# Side-chain substitutions in a minibinder against a Streptomyces ASCH domain-containing protein

The target was an ASCH domain-containing protein from Streptomyces.

Target sequence: MRKPTVSEPYPVRALTLWQPHASAVAVLGKDIENRGWPPSSFSGGLILVHAGLDTDQAALRQVPRDLELPRGAVVAIARITGAHTDCDGRCSPWADRDSTWHWELSDAVQLPTPVTEVKGRQRLWVPDDPLRRRVAAALPQNAACLASHLRKEPSASTAALPAAPETVIRPARSSACPSTPTK

Starting binder sequence: MEELKAEMKRQAETDPDLKQYYDLMLRLLAKGYSEDAVKNIMFYSMSKNNPEALKNLEKYFPR

The predicted pose of the binder on its target:
């Protein structure tokens, strides 16, 4: 089990959600994603929030009727900050009492124009270089550090992620970008 | 709506679970959704995950 390298402090994956859940993350502050499985070693990383082709009909009552629901598209970037089990649904308005795992999401950045014609895959999947570059180009200007990070993240092979070389300790104030939490 | 906001703010001071619904309400209002839409979403979400808190709130604001 390997943690990501410090020189790339936040590995990037994508997660496919049914609508309206993807838009809820992008726009409404949805901070809990409901899954039957844990994010495992990816906690602390960035996800491209991908809207699949399916609709969760019951969840439509939980969002405004005029909320845009793009499909087959990346609509936002967010961060997985943790996960928990053993919850009665009181952790969030977005929690599902029947799901084993509640993934904690934060720092969502909506793409002003969704990146369309993107096929989803199961679980946490690895976006290829073209997708990462399209998303970086679609980020708002106030997310330039995040866009730069997406362009630099190496394309991971579908084989096991390679172990990073030795961990590089990040300098305390080396980042010009505010996207990295310091405390 | 102002009465609902004030009562939810008051209850959220001692109920962290209700605070999450109060914060959601403020977020939806700040995005410009109509007060009727925000109220309906809040009551539906509470009925799903915290029906006891909804019942207590409904004493002040019947549906």
């Amino acid at each position: 089990m390997r943690k990501p390298t410090v020189s790339e402090p936040y590995p990037v994956r994508a997660l496919t959600l049914w609508q309206p859940h993807a838009s809820a993350v992008a726009v409404l502050g949805k901070d809990i994603e409901n899954r039957g499985w844990p994010p495992s070693s990816f906690s602390g990383g960035l996800i491209l929030v991908h809207a699949g082709l399916d609709t969760d009909q019951a969840a439509l009552r939980q969002v405004p009727r005029d909320l845009e629901l793009p499909r087959g598209a990346v609509v936002a970037i967010a961060r997985i900050t943790g996960a928990h089990t053993d919850c009665d649904g009181r952790c969030s308005p977005w929690a599902d009492r029947d799901s084993t795992w509640h993934w904690e999401l934060s720092d969502a950045v909506q793409l002003p124009t969704p990146v369309t014609e993107v096929k989803g895959r199961q679980r946490l999947w690895v976006p290829d270089d073209p997708l990462r570059r399209r998303v970086a180009a679609a980020l708002p200007q106030n997310a330039a550090c995040l866009a730069s990070h997406l362009r630099k993240e190496p394309s991971a092979s579908t084989a096991a992620l390679p172990a990073a070389p030795e961990t590089v300790i990040r300098p305390a104030r080396s980042s010009a970008c505010p996207s990295t939490p310091t405390k | 709506m102002e009465e609902l906001k004030a009562e939810m703010k008051r209850q959220a001071e001692t109920d962290p679970d209700l605070k999450q619904y109060y914060d959601l309400m403020l977020r939806l209002l700040a995005k410009g959704y109509s007060e009727d839409a925000v109220k309906n979403i809040m009551f539906y979400s509470m009925s799903k995950n915290n029906p006891e808190a909804l019942k207590n709130l409904e004493k002040y604001f019947p549906r």

All structures and binding changes described here were predicted computationally, not observed in experiments.

## 1. Mutant Y33M

The starting design served as the first reference. Its loop residue Tyr33, which packed against Leu28, Pro64 and Asp66 of the target, was replaced by methionine. In terms of predicted binding, Y33M was a large step backward. No reliable pose was obtained, but a flexible methionine may have been a poor substitute for the broad ring spanning these residues.

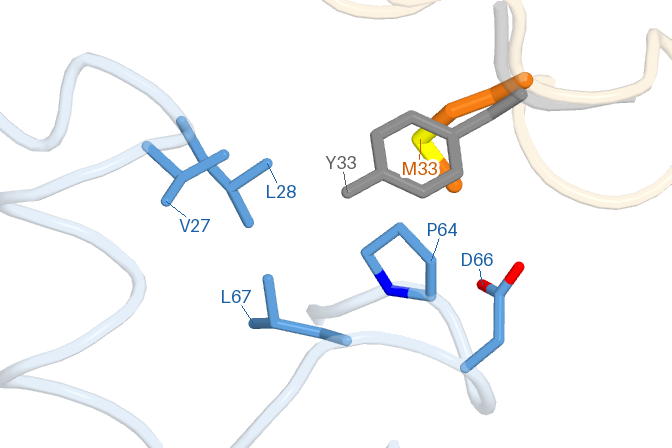
Y33M overlaid on the reference pose, with the old side chain in gray, the new one in orange and target residues, including Leu28, Pro64 and Asp66, in blue. Each close-up shows one of several predicted models, with close polar atoms joined by dashes; only those that persist from model to model count as bonds in the text.

## 2. Mutant N49L

Asn49, in helix 3 of the binder, hydrogen-bonded to the target backbone at Ser92, Pro93 and Ala95. In the computational screen, its substitution by leucine was predicted to weaken binding severely. The complex could not be modelled with confidence. Leucine resembles asparagine in size but has no side-chain amide, so it probably left the polar backbone groups of this target loop without a partner.

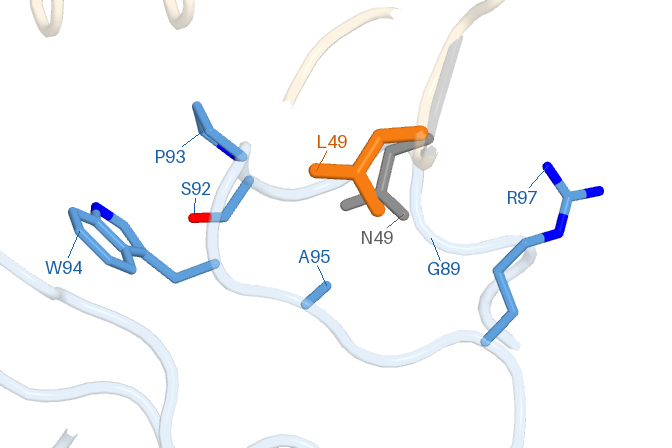
N49L overlaid on the reference pose, near target Ser92, Pro93 and Ala95.

## 3. Mutant N50W

The binder's loop residue Asn50 only grazed target Arg90. When introduced here, tryptophan greatly impaired modelled binding, and no dependable pose emerged. So faint an original contact did not explain the loss, although the bulky indole might have crowded the interface or disturbed the loop beside Asn49.

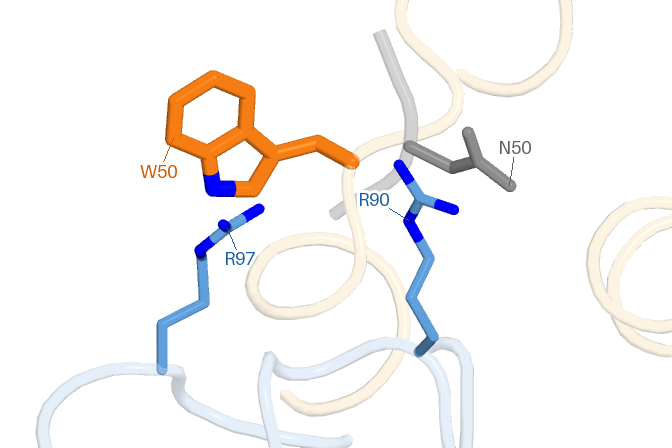
N50W overlaid on the reference pose, near target Arg90 and Arg97.

## 4. Mutant L24I

Leu24, in binder helix 2, lay against target Pro93 and Trp94 and was exchanged for isoleucine. The L24I mutant was expected to bind far worse, and its placement on the target was uncertain. Since the two residues are isomers, shape was the likely cause: isoleucine branches at the β-carbon, which restricts its fit in a helix.

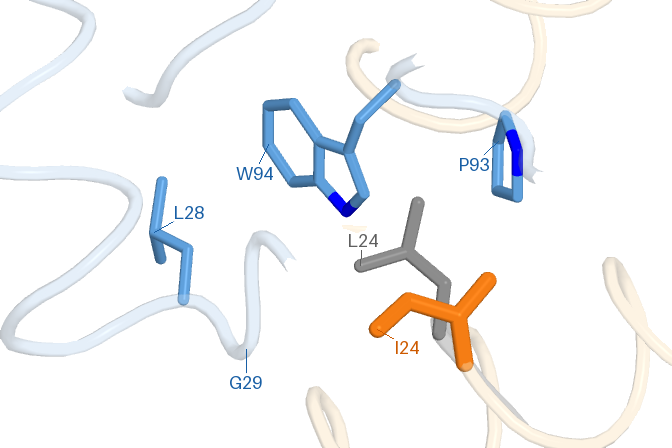
L24I with target Leu28, Gly29, Pro93 and Trp94.

## 5. Mutant Q20I

Gln20, also in binder helix 2, hydrogen-bonded to the backbone of target Arg90, Cys91 and Ser92 and touched Pro93. Substituting isoleucine improved predicted binding, and Q20I became the reference.

Ile20 gave up the hydrogen bonds and packed against Ser92 and Pro93. Meanwhile, binder Lys48 gained a salt bridge with target Asp96 and a hydrogen bond to the Pro93 backbone, and binder Asn49 bonded to the backbone of target Gly89. Nonpolar packing apparently seated this target loop better against the binder's other polar groups.

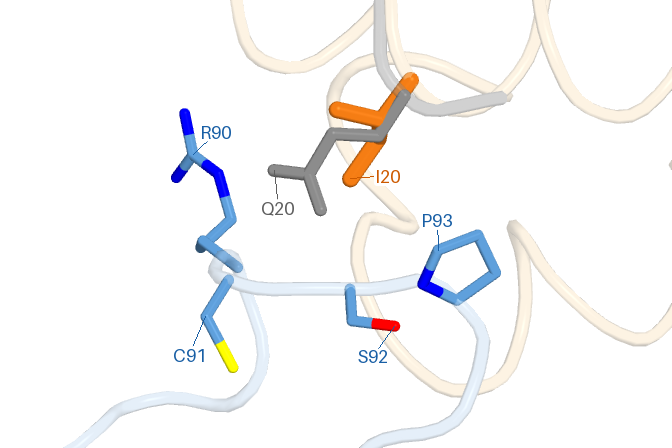
Q20I beside target Arg90, Cys91, Ser92 and Pro93.

## 6. Mutant D17R

Asp17, in binder helix 2, packed against target Arg90 and formed a salt bridge with it. Its substitution by arginine was predicted to weaken binding relative to the Q20I reference. Arg17 still touched Arg90, but the attraction had given way to neighbouring positive charges, the probable source of the penalty. Binder Lys48 gained a hydrogen bond to target Gln62, while binder Asn49 lost its bond to Gly89 and Asn50 its contact with Arg90.

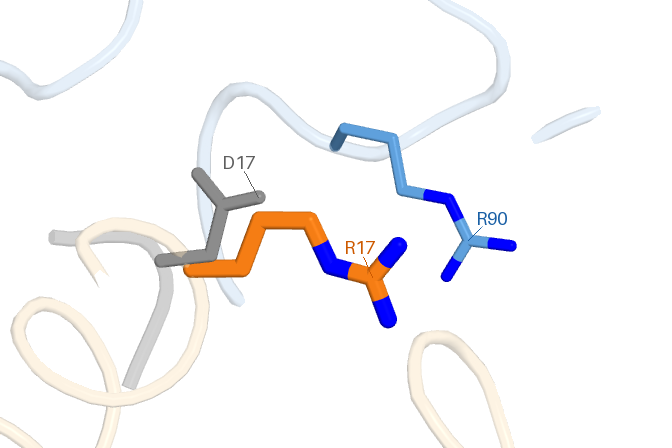
D17R beside target Arg90.

## 7. Mutant L24Y

In the reference, binder Leu24 rested on target Pro93. Tyrosine at this position had essentially no effect on modelled binding and was not retained. Tyr24 packed against target Trp94 and hydrogen-bonded to the Gln62 backbone. Binder Lys31 gained contact with target Leu28, but binder Ser45 lost its bond to Gln62, so gains and losses may have cancelled. Tyrosine, like leucine, lacks a β-branch, which could explain why it was tolerated where isoleucine was not.

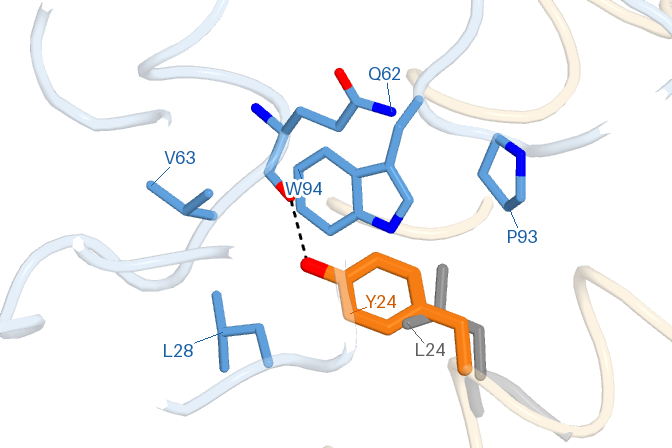
L24Y with target Gln62, Pro93 and Trp94.

## 8. Mutant S45A

Ser45, in binder helix 3, hydrogen-bonded to target Gln62 and was changed to alanine. The S45A mutant was expected to bind about as well as the reference, which was kept. Ala45 packed on target Pro93 and binder Tyr33 gained contact with target Leu28, while binder Lys48 lost its bond to the Pro93 backbone. The serine hydrogen bond thus seemed replaceable by modest nonpolar contact.

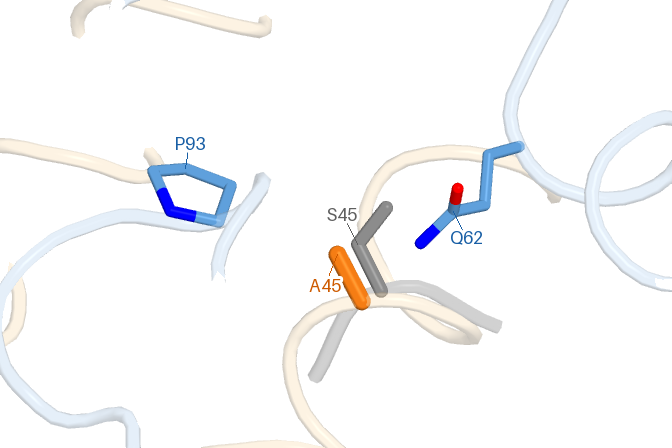
S45A with target Gln62 and Pro93.

## 9. Mutant S45N

The same serine, the partner of target Gln62, was replaced by asparagine. In terms of predicted binding, S45N was a major setback. Asn45 preserved the bond to Gln62, but binder Lys48 lost its bonds to the target backbone at Pro93 and Ala95, and binder Asn49 lost its bond to Gly89. A larger polar group was probably ill suited to the nonpolar surface near Pro93 and unsettled the adjacent contacts.

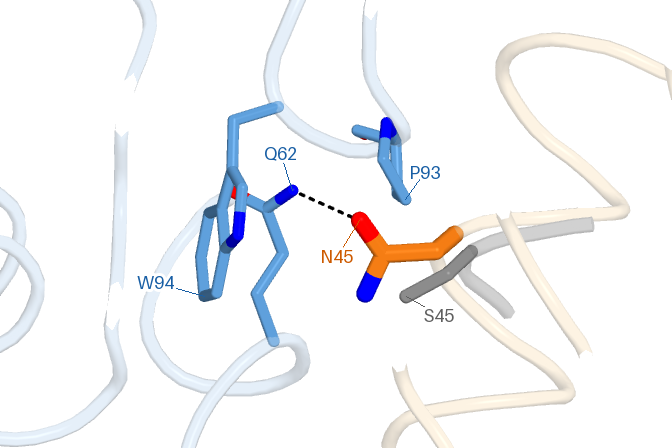
S45N with target Gln62, Pro93 and Trp94.

## 10. Mutant K48R

Lys48, in binder helix 3, bonded to the backbone of target Pro93 and Ala95 and paired with Asp96. Substitution by arginine was predicted to weaken binding sharply. Arg48 kept the salt bridge, but hydrogen-bonded to target Gln62 instead of the loop backbone, and binder Asn49 lost its bonds to Gly89 and Ser92. Positive charge alone appeared insufficient, perhaps because the broad guanidinium group could not sit where the compact lysine amine had.

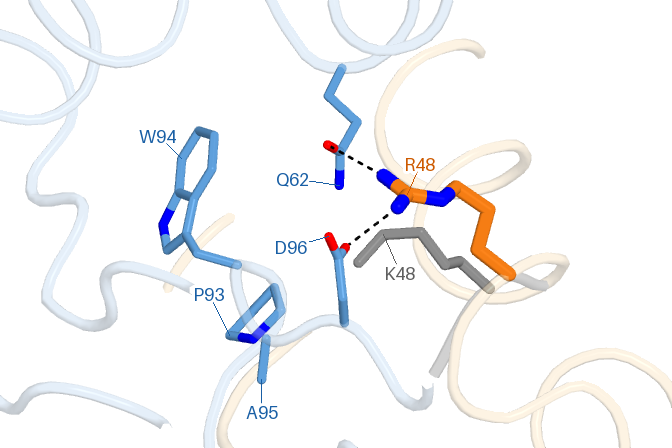
K48R with target Gln62, Pro93, Ala95 and Asp96.

## 11. Mutant I20T

Binder Ile20 covered target Ser92 and Pro93. Introducing threonine in its place impaired modelled binding. Thr20 touched only Pro93, and binder Lys48 lost its bond to that residue's backbone. Threonine shares the β-branch of isoleucine but is smaller and more polar, so this result, like the earlier one with glutamine, suggested that the site preferred a substantial nonpolar side chain.

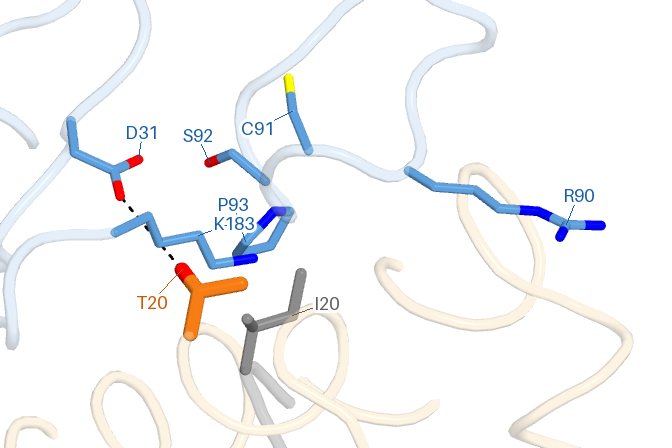
I20T near target Arg90, Ser92 and Pro93.

## 12. Mutant D17N

Binder Asp17, the salt-bridge partner of target Arg90, was replaced by asparagine. The D17N mutant was expected to bind much worse. Asn17 scarcely reached Arg90, and the bonds from binder Lys48 to target Pro93 and from binder Asn49 to target Gly89 disappeared. Because the substitution nearly preserved shape, it implicated the negative charge, although the contacts did not explain why asparagine cost more than arginine had.

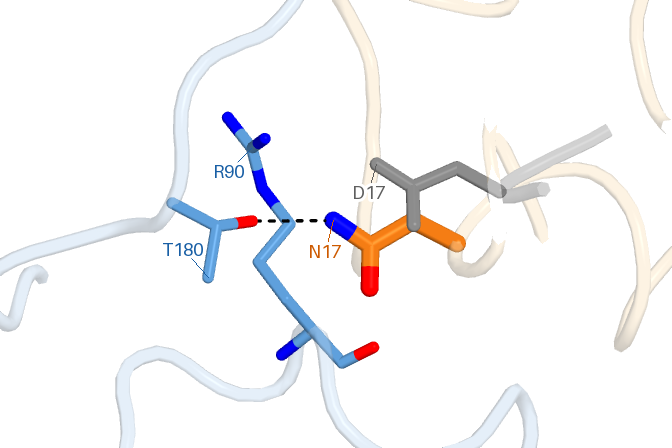
D17N near target Arg90.

## 13. Mutant S45L

Binder Ser45, still hydrogen-bonded to target Gln62 in the reference, was changed to leucine. Predicted binding improved, and Q20I/S45L became the reference.

Leu45 packed against target Pro93 and Trp94, and the binder shifted on the target. The binder's Leu28 and Tyr33 both gained contact with the target's Leu28, and Tyr33 bonded to the backbone of target Val27. Binder Arg27 drew away from target Leu28 and Gly29, and binder Lys31 stopped packing on Val27. Leucine probably filled a hydrophobic site that alanine only partly reached and that asparagine was too polar to suit.

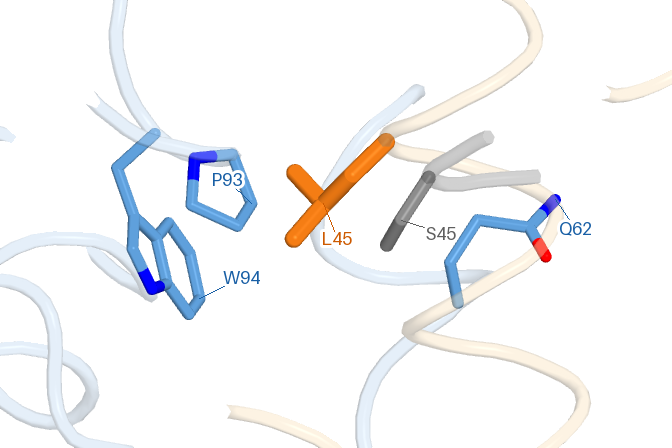
S45L with target Gln62, Pro93 and Trp94.

## 14. Mutant Y44W

Tyr44, in binder helix 3, lay against target Ala58, Ala59 and Gln62. In the screen, its substitution by tryptophan was predicted to strengthen binding, making Q20I/Y44W/S45L the reference. Trp44 left Ala58, kept Ala59 and Gln62, and extended to target Val63 and Trp94. The larger ring system plausibly helped by joining the surface around Gln62 to the hydrophobic patch already engaged by binder Leu45.

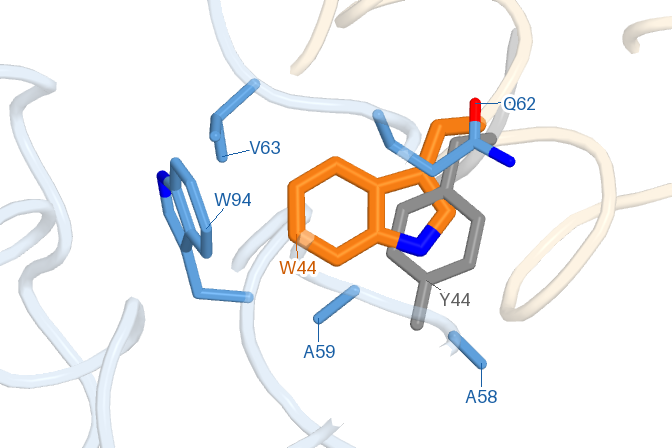
Y44W with target Ala58, Ala59, Gln62, Val63 and Trp94.

## 15. Mutant Y21H

Tyr21, in binder helix 2, packed on target Pro93. When introduced here, histidine left modelled binding about the same, and it was not carried forward. His21 maintained the proline contact, and binder Asn49 gained a bond to the backbone of target Ser92. Either flat ring seemed adequate for packing against the proline.

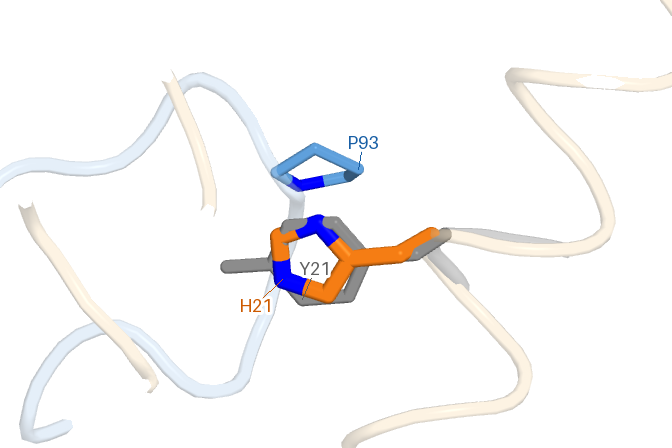
Y21H beside target Pro93.

## 16. Mutant D17R in the Q20I/Y44W/S45L background

Binder Asp17 still formed its salt bridge with target Arg90, and arginine was substituted again. This mutant was expected to bind far worse than the reference and yielded no trustworthy pose. The improved packing elsewhere apparently could not make up for exchanging a favourable charge pair for a repulsive one.

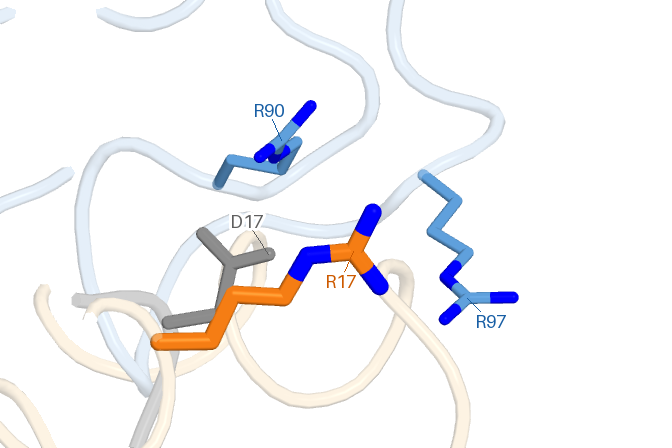
D17R overlaid on the reference pose, near target Arg90 and Arg97.

## 17. Mutant L45F

Binder Leu45, seated against target Pro93 and Trp94, was replaced by phenylalanine. In terms of predicted binding, L45F was a step backward. Phe45 kept both contacts and added target Gln62, but the pose moved. Binder Ile41 gained contact with target Gln62 and Val63, and binder Trp44 with Arg61. However, binder Leu28 left target Leu28, binder Ala37 left Pro64, and binder Tyr33 lost its bond to Val27. The ring was probably too bulky to fit without displacing that side of the interface.

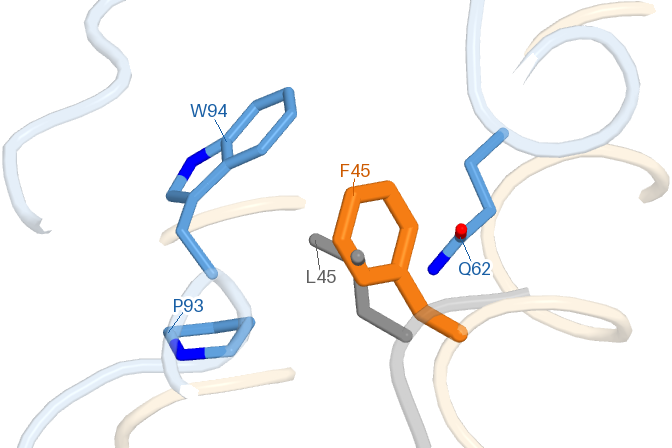
L45F with target Gln62, Pro93 and Trp94.

## 18. Mutant R63K

Arg63, the binder's C-terminal residue, made no persistent contact with the target. Its substitution by lysine was predicted to leave binding essentially unchanged, and the reference was kept. Lys63 likewise had no stable partner, as was reasonable for a conservative change outside the interface.

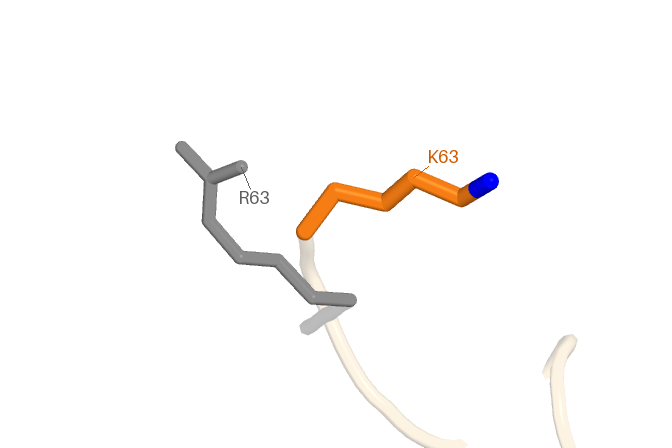
R63K, with no target residue near enough to be drawn.

## The final design and the preferences of the target

The best design was Q20I/Y44W/S45L. It was predicted to bind far better than the starting design, and its interface was modelled with confidence.

Final binder sequence: MEELKAEMKRQAETDPDLKIYYDLMLRLLAKGYSEDAVKNIMFWLMSKNNPEALKNLEKYFPR

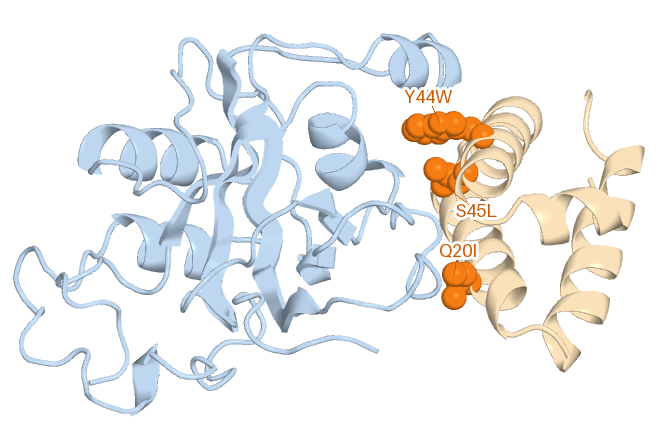
The whole final complex, with the target in pale blue, the binder in pale orange and side chains that differ from the start as orange spheres.

The predictions favoured a nonpolar core around target Pro93 and Trp94. It called for isoleucine rather than glutamine or threonine at binder position 20, a ring such as tyrosine or histidine at 21, leucine or tyrosine at 24, tryptophan at 44 and leucine at 45. Beside this core, binder Tyr33 and Ile41 covered target Leu28 and Pro64, supported by binder Leu28 and Ala37, while binder Lys31 and Tyr33 bonded to the backbone of target Val27. Of these flanking residues only Tyr33 was varied, and the aromatic side chain was preferred.

The predictions also favoured specific polar partners for the target loop from Arg90 to Arg97: aspartate at binder position 17 for Arg90, lysine at 48 for Asp96, and asparagine at 49 for the loop backbone. They argued against neutralising or reversing the charge at 17, against arginine at 48 and against removing the amide at 49. Methionine at 33, a β-branched isoleucine at 24, tryptophan at 50, and asparagine or phenylalanine at 45 were likewise disfavoured.